The target is a GCN5-related N-acetyltransferase from the Rhizobium/Agrobacterium group.

Target sequence: MERQFDGFLTCCPNPSDTEGSGIRDRVQRGRTSLRYFLGDDLRRSRFFANSVNDDRIIAIKSGDEMIGYAAFYLRGKGPLSPAFPAFLSEYGLLKGFGNFLLFKATEPRVNASTLYIYNINVDAKQRGKGAGSALIDAISDLAAMNGCTSVKLQVAAHNRAMILYLKKGFVVTGAMKMRWLKRFFPFECLVDMELRLEPAKVVAVSVVVETVPEAA

The starting binder is a 67-residue miniprotein: MTLEEAEKEGLEKMDRLLDELGREKIKRAVVTVYELPNGYVAFRFRFRYKENGKIYVKDIFLDKKLN

Computed backbone of the complex, before any changes:
């Protein structure tokens, strides 16, 4: 996916496009909340290395440099999908089974008409220059192209990104406080937000190249 | 921009993208034109191609303001 907004280019990476950029490494770590049962950043990165879904990631570039990404769930598929055997292989039979169940339990549950933003990451030196806004716009347009009627996310109440989401038209739909568990949850309150959309209308489809595979 | 103009622009961009990617590697290329709620037209250029013995799918998106 490639989009130009305010001097930024958003694209859907593939493995050969993102090798050496460091974006894939960051995606492989998942959310920080996973560290409570799946281990530290290094272990999670190794665990997820073969389970990244590139079609659930939008990268953003400034010039030739990839400077951030957004990852999302759409129709039950998110950016990371390790298979059950991988859990057993990495964590053993009992802990692997438990970790699998907990991983599935922590996945966002949204209907087919909702795109859920898993996370947004912009390099520190590029923050405050509109890259986050461009990623939100790109994800929202992608959601509309896929027939979605809403985009949802969860953000810490103290996170400055909430200001950006409100400016983009997201509204608060719920909140959860985690005050007693600050040691295990770095956010004091998590806020659920939703942006309502109208789906994009398909107006033309053109198959320009179609090659019939020959027998192997 | 009319539907015909949008489709024509999409096809012209697809031709350029095919040249950039290498036409011999491309097994399927599809252009989809969308009308977005915000008054933009969006294009999805979807390619299925082979590189180093592996098959990949790549999407490229563009949008333009209609009026």
């Amino acid at each position: 996916m490639e989009r130009q907004f305010d001097g930024f280019l958003t694209c859907c990476p593939n493995p050969s496009d993102t090798e050496g950029s460091g974006i894939r490494d960051r995606v492989q770590r998942g959310r920080t909340s996973l560290r409570y049962f799946l281990g530290d950043d290094l272990r999670r990165s190794r665990f997820f290395a073969n389970s990244v879904n590139d079609d659930r990631i939008i990268a953003i570039k400034s010039g030739d440099e990839m400077i951030g990404y957004a990852a999302f769930y759409l129709r039950g598929k998110g950016p990371l999908s390790p298979a059950f055997p991988a859990f057993l292989s990495e964590y053993g039979l009992l802990k692997g089974f438990g970790n699998f169940l907990l991983f599935k339990a922590t996945e966002p549950r949204v209907n087919a008409s909702t795109l859920y933003i898993y996370n947004i990451n912009v390099d520190a030196k590029q923050r405050g220059k509109g890259a986050g806004s461009a990623l939100i716009d790109a994800i929202s347009d992608l959601a509309a192209m896929n027939g979605c009627t809403s985009v949802k996310l969860q953000v810490a109440a103290h996170n400055r990104a909430m200001i950006l989401y409100l400016k983009k038209g997201f509204v608060v739909t719920g909140a959860m406080k985690m005050r007693w568990l600050k040691r295990f949850f770095p956010f004091e309150c998590l806020v659920d937000m939703e942006l309502r959309l109208e789906p994009a209308k398909v107006v033309a489809v053109s198959v320009v190249v179609e090659t019939v595979p020959e027998a192997a | 921009m009319t539907l015909e103009e949008a489709e024509k622009e999409g096809l012209e961009k697809m031709d350029r993208l095919l040249d950039e990617l290498g036409r011999e590697k491309i097994k399927r290329a599809v252009v989809t034109v969308y009308e977005l709620p915000n008054g933009y037209v969006a294009f999805r250029f979807r390619f299925r191609y082979k590189e180093n013995g592996k098959i990949y799918v790549k999407d490229i998106f563009l949008d333009k303001k209609l009026n």

The site centers on an extended, valine-rich stretch of the target, Lys201 to Val209, and a nearby helix bearing Asp141, Leu142 and Met145. The binder's first strand pairs with that stretch through backbone hydrogen bonds, its first helix covers the side chains, and its sheet meets the target helix. All structures and binding outcomes here are predicted from modeled complexes, not measured.

## Round 1: Positions 27, 29 and 59

With K27H/A29P/D59E, the design is predicted to bind far worse than the parent, here the starting binder, and has no reliable modeled pose. The parent's Ala29 forms backbone hydrogen bonds with target Val208 and Val209, while Lys27 pairs with Thr211 and Asp59 grazes Cys12. Proline lacks an amide hydrogen and fits poorly in a strand, making it the likeliest cause.

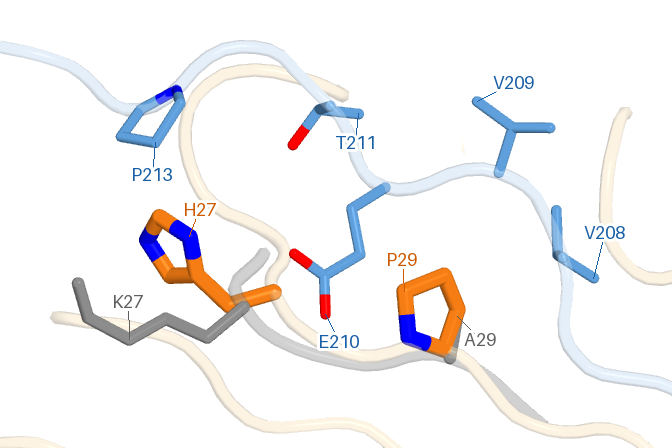
A29P and K27H near target Val208 to Thr211 and Pro213, with old side chains gray, new ones orange and target residues blue. Only one of the repeated predictions is pictured each time, with dashes for its possible hydrogen bonds; the text goes by what most predictions agree on, which may be fewer bonds.

## Round 2: Positions 14, 26 and 31

M14W/I26V/V31A is a poorer predicted binder, with no dependable placement. In the parent, helix residue Met14 rests against target Val208, Val31 pairs with Ser206, and loop residue Ile26 lies at the margin. Tryptophan may crowd the interface, and alanine favors strands less than valine does, but their effects cannot be separated.

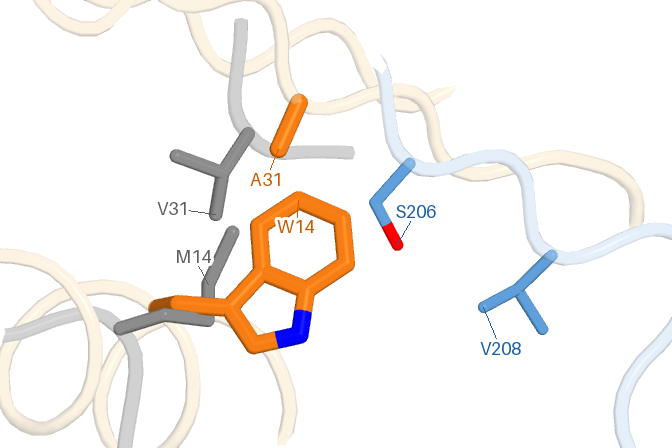
V31A and M14W with target Ser206 and Val208.

## Round 3: Positions 7, 26 and 40

E7T/I26V/Y40N is predicted to bind better and becomes the parent. In the helix, Thr7 gives up most of Glu7's contact with target Ala204 and its hydrogen bond to Ser206. Val26 settles against Val209, which isoleucine only brushed, and position 40 stays clear of the target. The added nonpolar contact may help, though no mutation is tested alone.

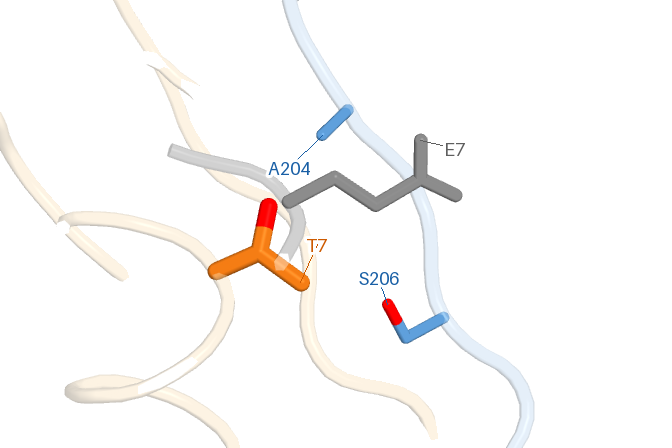
E7T beside target Ala204 and Ser206.

## Round 4: Positions 26, 40 and 61

The model finds V26I/N40Y/F61R far less likely to bind and cannot place it with confidence. Two mutations simply restore starting residues. The third removes Phe61, in the binder's third strand, from target Leu142 and Met145. A charged arginine plausibly suits that nonpolar patch poorly.

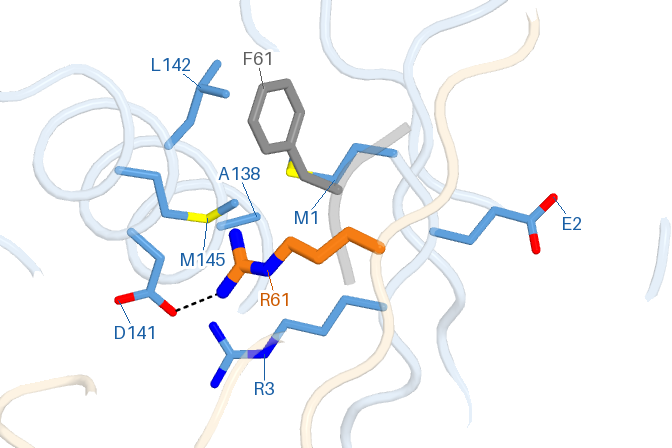
F61R with target Met1 to Arg3, Ala138, Asp141, Leu142 and Met145.

## Round 5: Positions 7, 34 and 61

Predicted binding is worse for T7E/Y34N/F61R. Glu7 regains target Ala204, but Asn34, in the first strand, keeps only Met145 of the pocket that tyrosine filled with Ala200 and Val202. The pose shifts, and Arg61 lies against target Cys12, close to Arg56. Lost packing and repulsion between the arginines could both contribute.

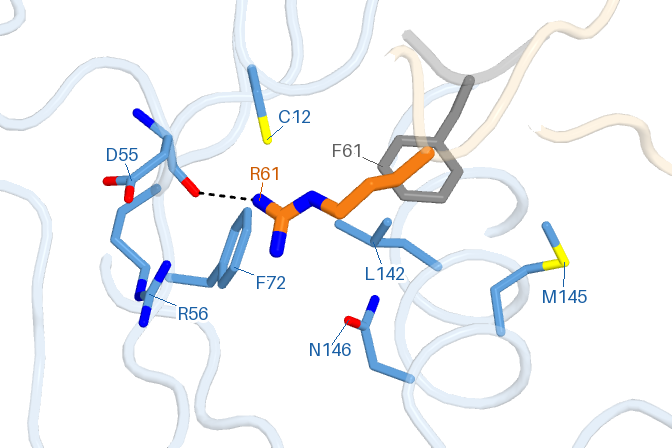
F61R among target Cys12, Asp55, Arg56, Phe72, Leu142, Met145 and Asn146.

## Round 6: Positions 34, 49 and 61

Y34N/Y49M/F61R is a far better predicted binder and is carried forward. The pose shifts, and Arg61 now forms a salt bridge with target Asp141, a hydrogen bond to Thr10 and a backbone pairing with Glu2, despite lying against the like-charged Arg3. Asn34 touches Met145 and Val202. Met49 leaves the target, where tyrosine had skimmed Asn14. Binder Val31 and Thr32 gain packing against Ser206 and Val205, while Lys27 loses its bonds to Thr211.

Arginine at 61 thus seems useful when it finds an acidic partner. Y49M may permit this arrangement, but round 5 also differs at position 7, so the credit is uncertain.

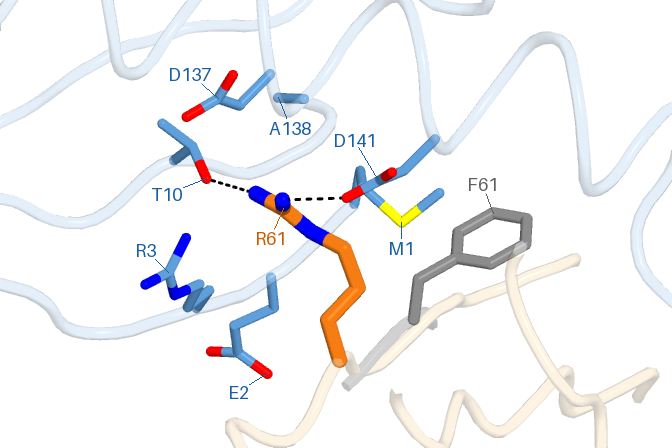
F61R, with the old binder laid onto the new pose, near target Met1 to Arg3, Thr10, Asp137, Ala138 and Asp141.

## Round 7: Positions 27, 44 and 63

K27R/R44H/D63N is predicted to bind far worse. The parent's Arg44 reaches from the second strand to hydrogen-bond with target Asn146 and the Met145 backbone, and the shorter histidine makes neither bond. Neutral Asn63 loses the salt bridge from Asp63 to target Arg3. Position 27 stays peripheral, so the lost polar anchors are the probable explanation.

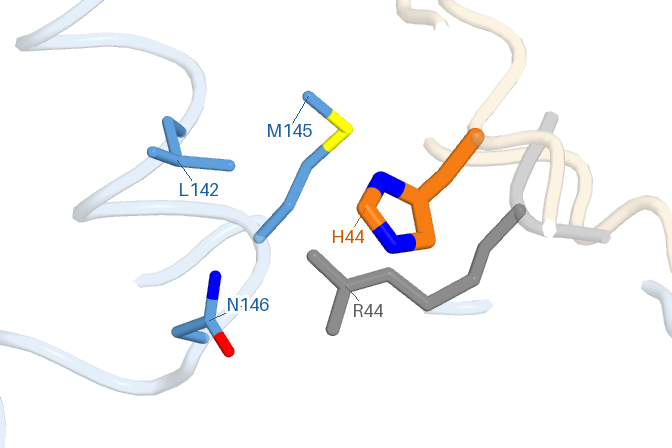
R44H beside target Leu142, Met145 and Asn146.

## Round 8: Positions 28, 34 and 42

By the model, R28Y/N34E/A42G is much less likely to bind, and no convincing pose emerges. The parent's Asn34 and Ala42 both touch target Met145, whereas Arg28 only skims Val208. Glutamate would bring a charge to a nonpolar surface, and glycine would remove a methyl group and loosen the second strand. Either could account for the loss.

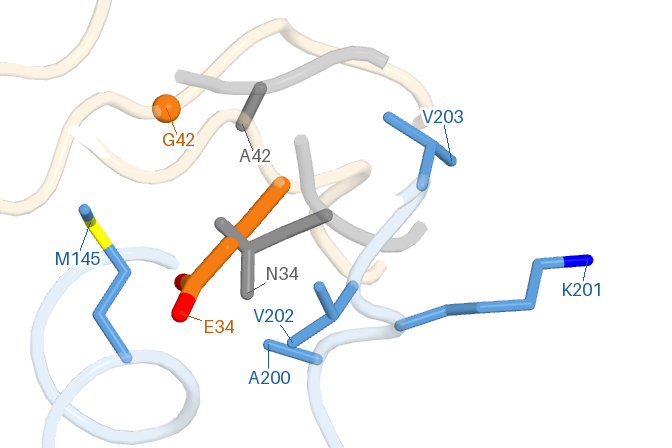
N34E and A42G with target Met145 and Ala200 to Val203.

## Round 9: Positions 7, 26 and 40

T7E/V26I/N40Y, which reverses round 3, is predicted to bind better and becomes the parent. Glu7 lies against target Ala204 more fully than threonine did, while positions 26 and 40 have no lasting contact before or after. Binder Ile60 gains contact with Glu2, and Arg61 loses packing against Ala138 and Asp141 but keeps its salt bridge. The value of these three residues apparently depends on the rest of the interface.

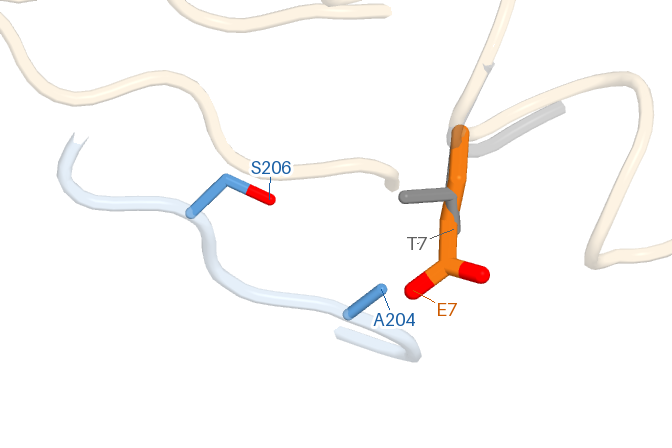
T7E beside target Ala204 and Ser206.

## Round 10: Positions 27, 31 and 32

K27R/V31Y/T32Y is predicted to bind about as well as the parent, which is retained. Arg27 gains backbone bonding to target Thr211. Tyr31 preserves the pairing with Ser206 and reaches Val208, while Tyr32 keeps Val205 but loses Val202. The strand seems to have room for these aromatic rings without profiting from them.

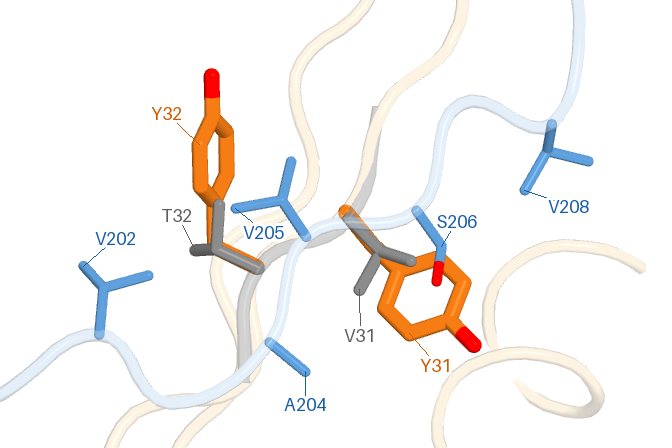
V31Y and T32Y along target Val202, Ala204 to Ser206 and Val208.

## Round 11: Positions 7, 28 and 31

E7P/R28W/V31I makes a much poorer predicted binder. Pro7 nearly loses target Ala204, Trp28 is as peripheral as the arginine was, and Ile31 keeps valine's contacts with Ser206. Binder Thr32 also slips off Val202. These modest changes hardly explain so large a drop, but proline may distort the binder's helix.

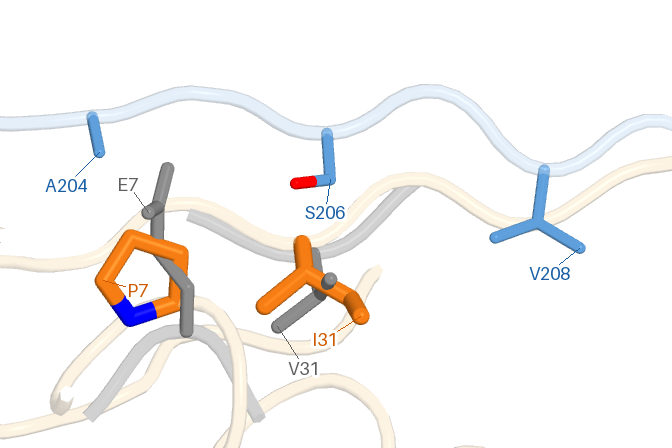
V31I and E7P with target Ala204, Ser206 and Val208.

## Round 12: Positions 18, 30 and 35

Predicted binding is essentially unchanged by L18K/V30I/E35R, and the parent stays. In the helix, Lys18 trades leucine's contact with target Val209 for a salt bridge to Glu210, perhaps an even exchange. Ile30 still meets Val207. Arg35 keeps the pairing with Lys201 despite the charge reversal, as befits a bond made by the backbone.

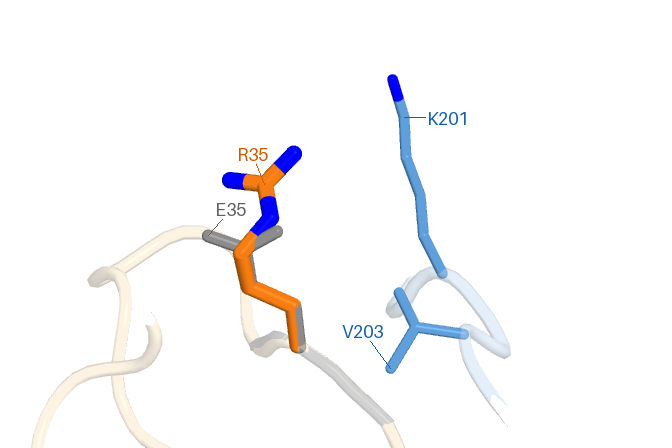
E35R beside target Lys201 and Val203.

## Round 13: Positions 7, 24 and 27

The model rates E7N/E24D/K27E about as likely to bind as the parent, so it is not adopted. Asn7 draws back from target Ala204, and Asp24 loses a glancing contact in the loop with Glu214. Glu27 gains backbone bonding to Thr211, as arginine did in round 10, which suggests that charge matters little at this end of the strand.

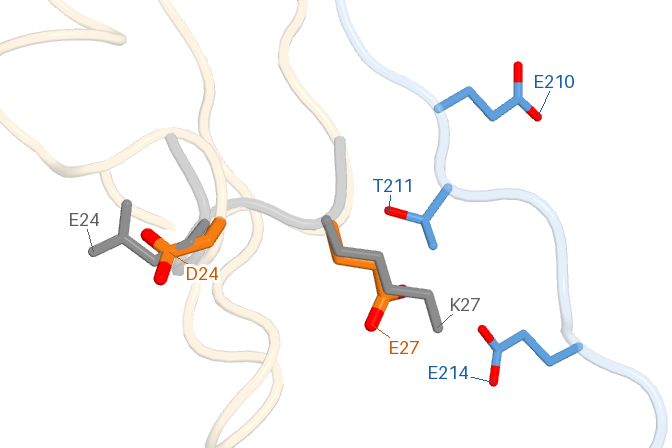
K27E and E24D near target Glu210, Thr211 and Glu214.

## Round 14: Positions 24, 36 and 44

E24H/L36Y/R44V is predicted to bind far worse and yields no trustworthy pose. The parent's Glu24 is marginal, but Leu36 fits against target Asp141 and Met145, where tyrosine may be too bulky. Valine cannot replace Arg44's hydrogen bonds to Met145 and Asn146. As in round 7, losing that arginine accompanies a steep decline, though again alongside other mutations.

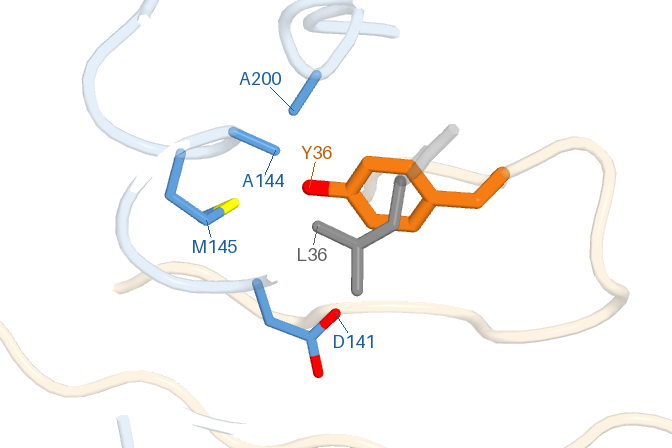
L36Y, with the variant laid onto the earlier design's pose, near target Asp141, Ala144, Met145 and Ala200.

## Round 15: Positions 31, 33 and 34

V31H/V33L/N34V is far less likely to bind, by the model. His31 and Leu33 keep their pairing with target Ser206, Val203 and Ala204, and Val34 even adds contact with Ala200. Elsewhere, binder Glu7 leaves Ala204, Thr32 leaves Val205, and Arg44 loses its bond to the Met145 backbone. The altered strand may seat the whole binder less well.

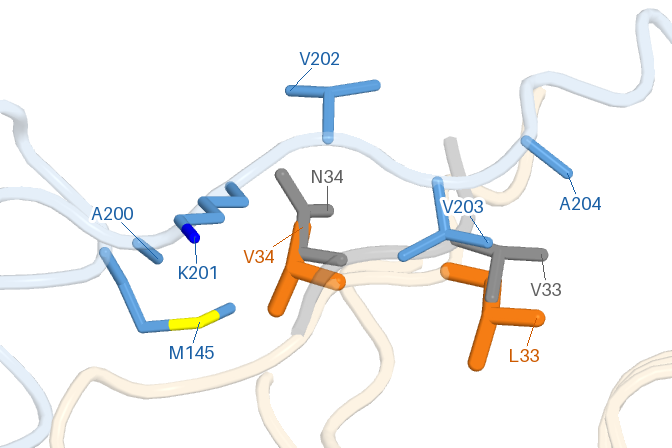
V33L and N34V with target Met145 and Ala200 to Ala204.

## The design and its target

The best design overall is that of round 9. It differs from the start only by Y34N/Y49M/F61R and is predicted to bind far better, with a confidently modeled interface.

Final sequence: MTLEEAEKEGLEKMDRLLDELGREKIKRAVVTVNELPNGYVAFRFRFRMKENGKIYVKDIRLDKKLN

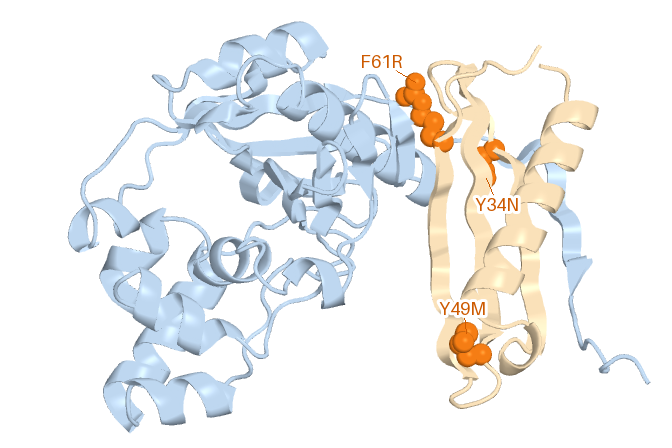
The final complex, with the target pale blue, the binder pale orange and side chains that differ from the start as orange spheres.

The predictions favor an unbroken strand, with binder Ala29, Val31, Val33 and Glu35 pairing along target Lys201 to Val209. Nonpolar helix residues Leu3, Leu11, Met14 and Leu18 cover the target's valines, although lysine can be accommodated at 18.

Around target Met145, they favor the modest side chains of Asn34, Leu36 and Ala42, plus the long hydrogen-bond donor Arg44. Arg61 supplies a positive partner for target Asp141 and, with Asp59, pairs with the backbone of target Glu2, while Asp63 supplies a negative partner for Arg3. Arg61 is favored only in designs that also carry Asn34 and Met49.

Since every mutation came with others, the cautions are inferences. The predictions argue against proline in the pairing strand or helix, replacing Arg44, and placing glutamate at 34, tyrosine at 36 or glycine at 42. Extra contacts near target Thr211 bring no evident predicted gain.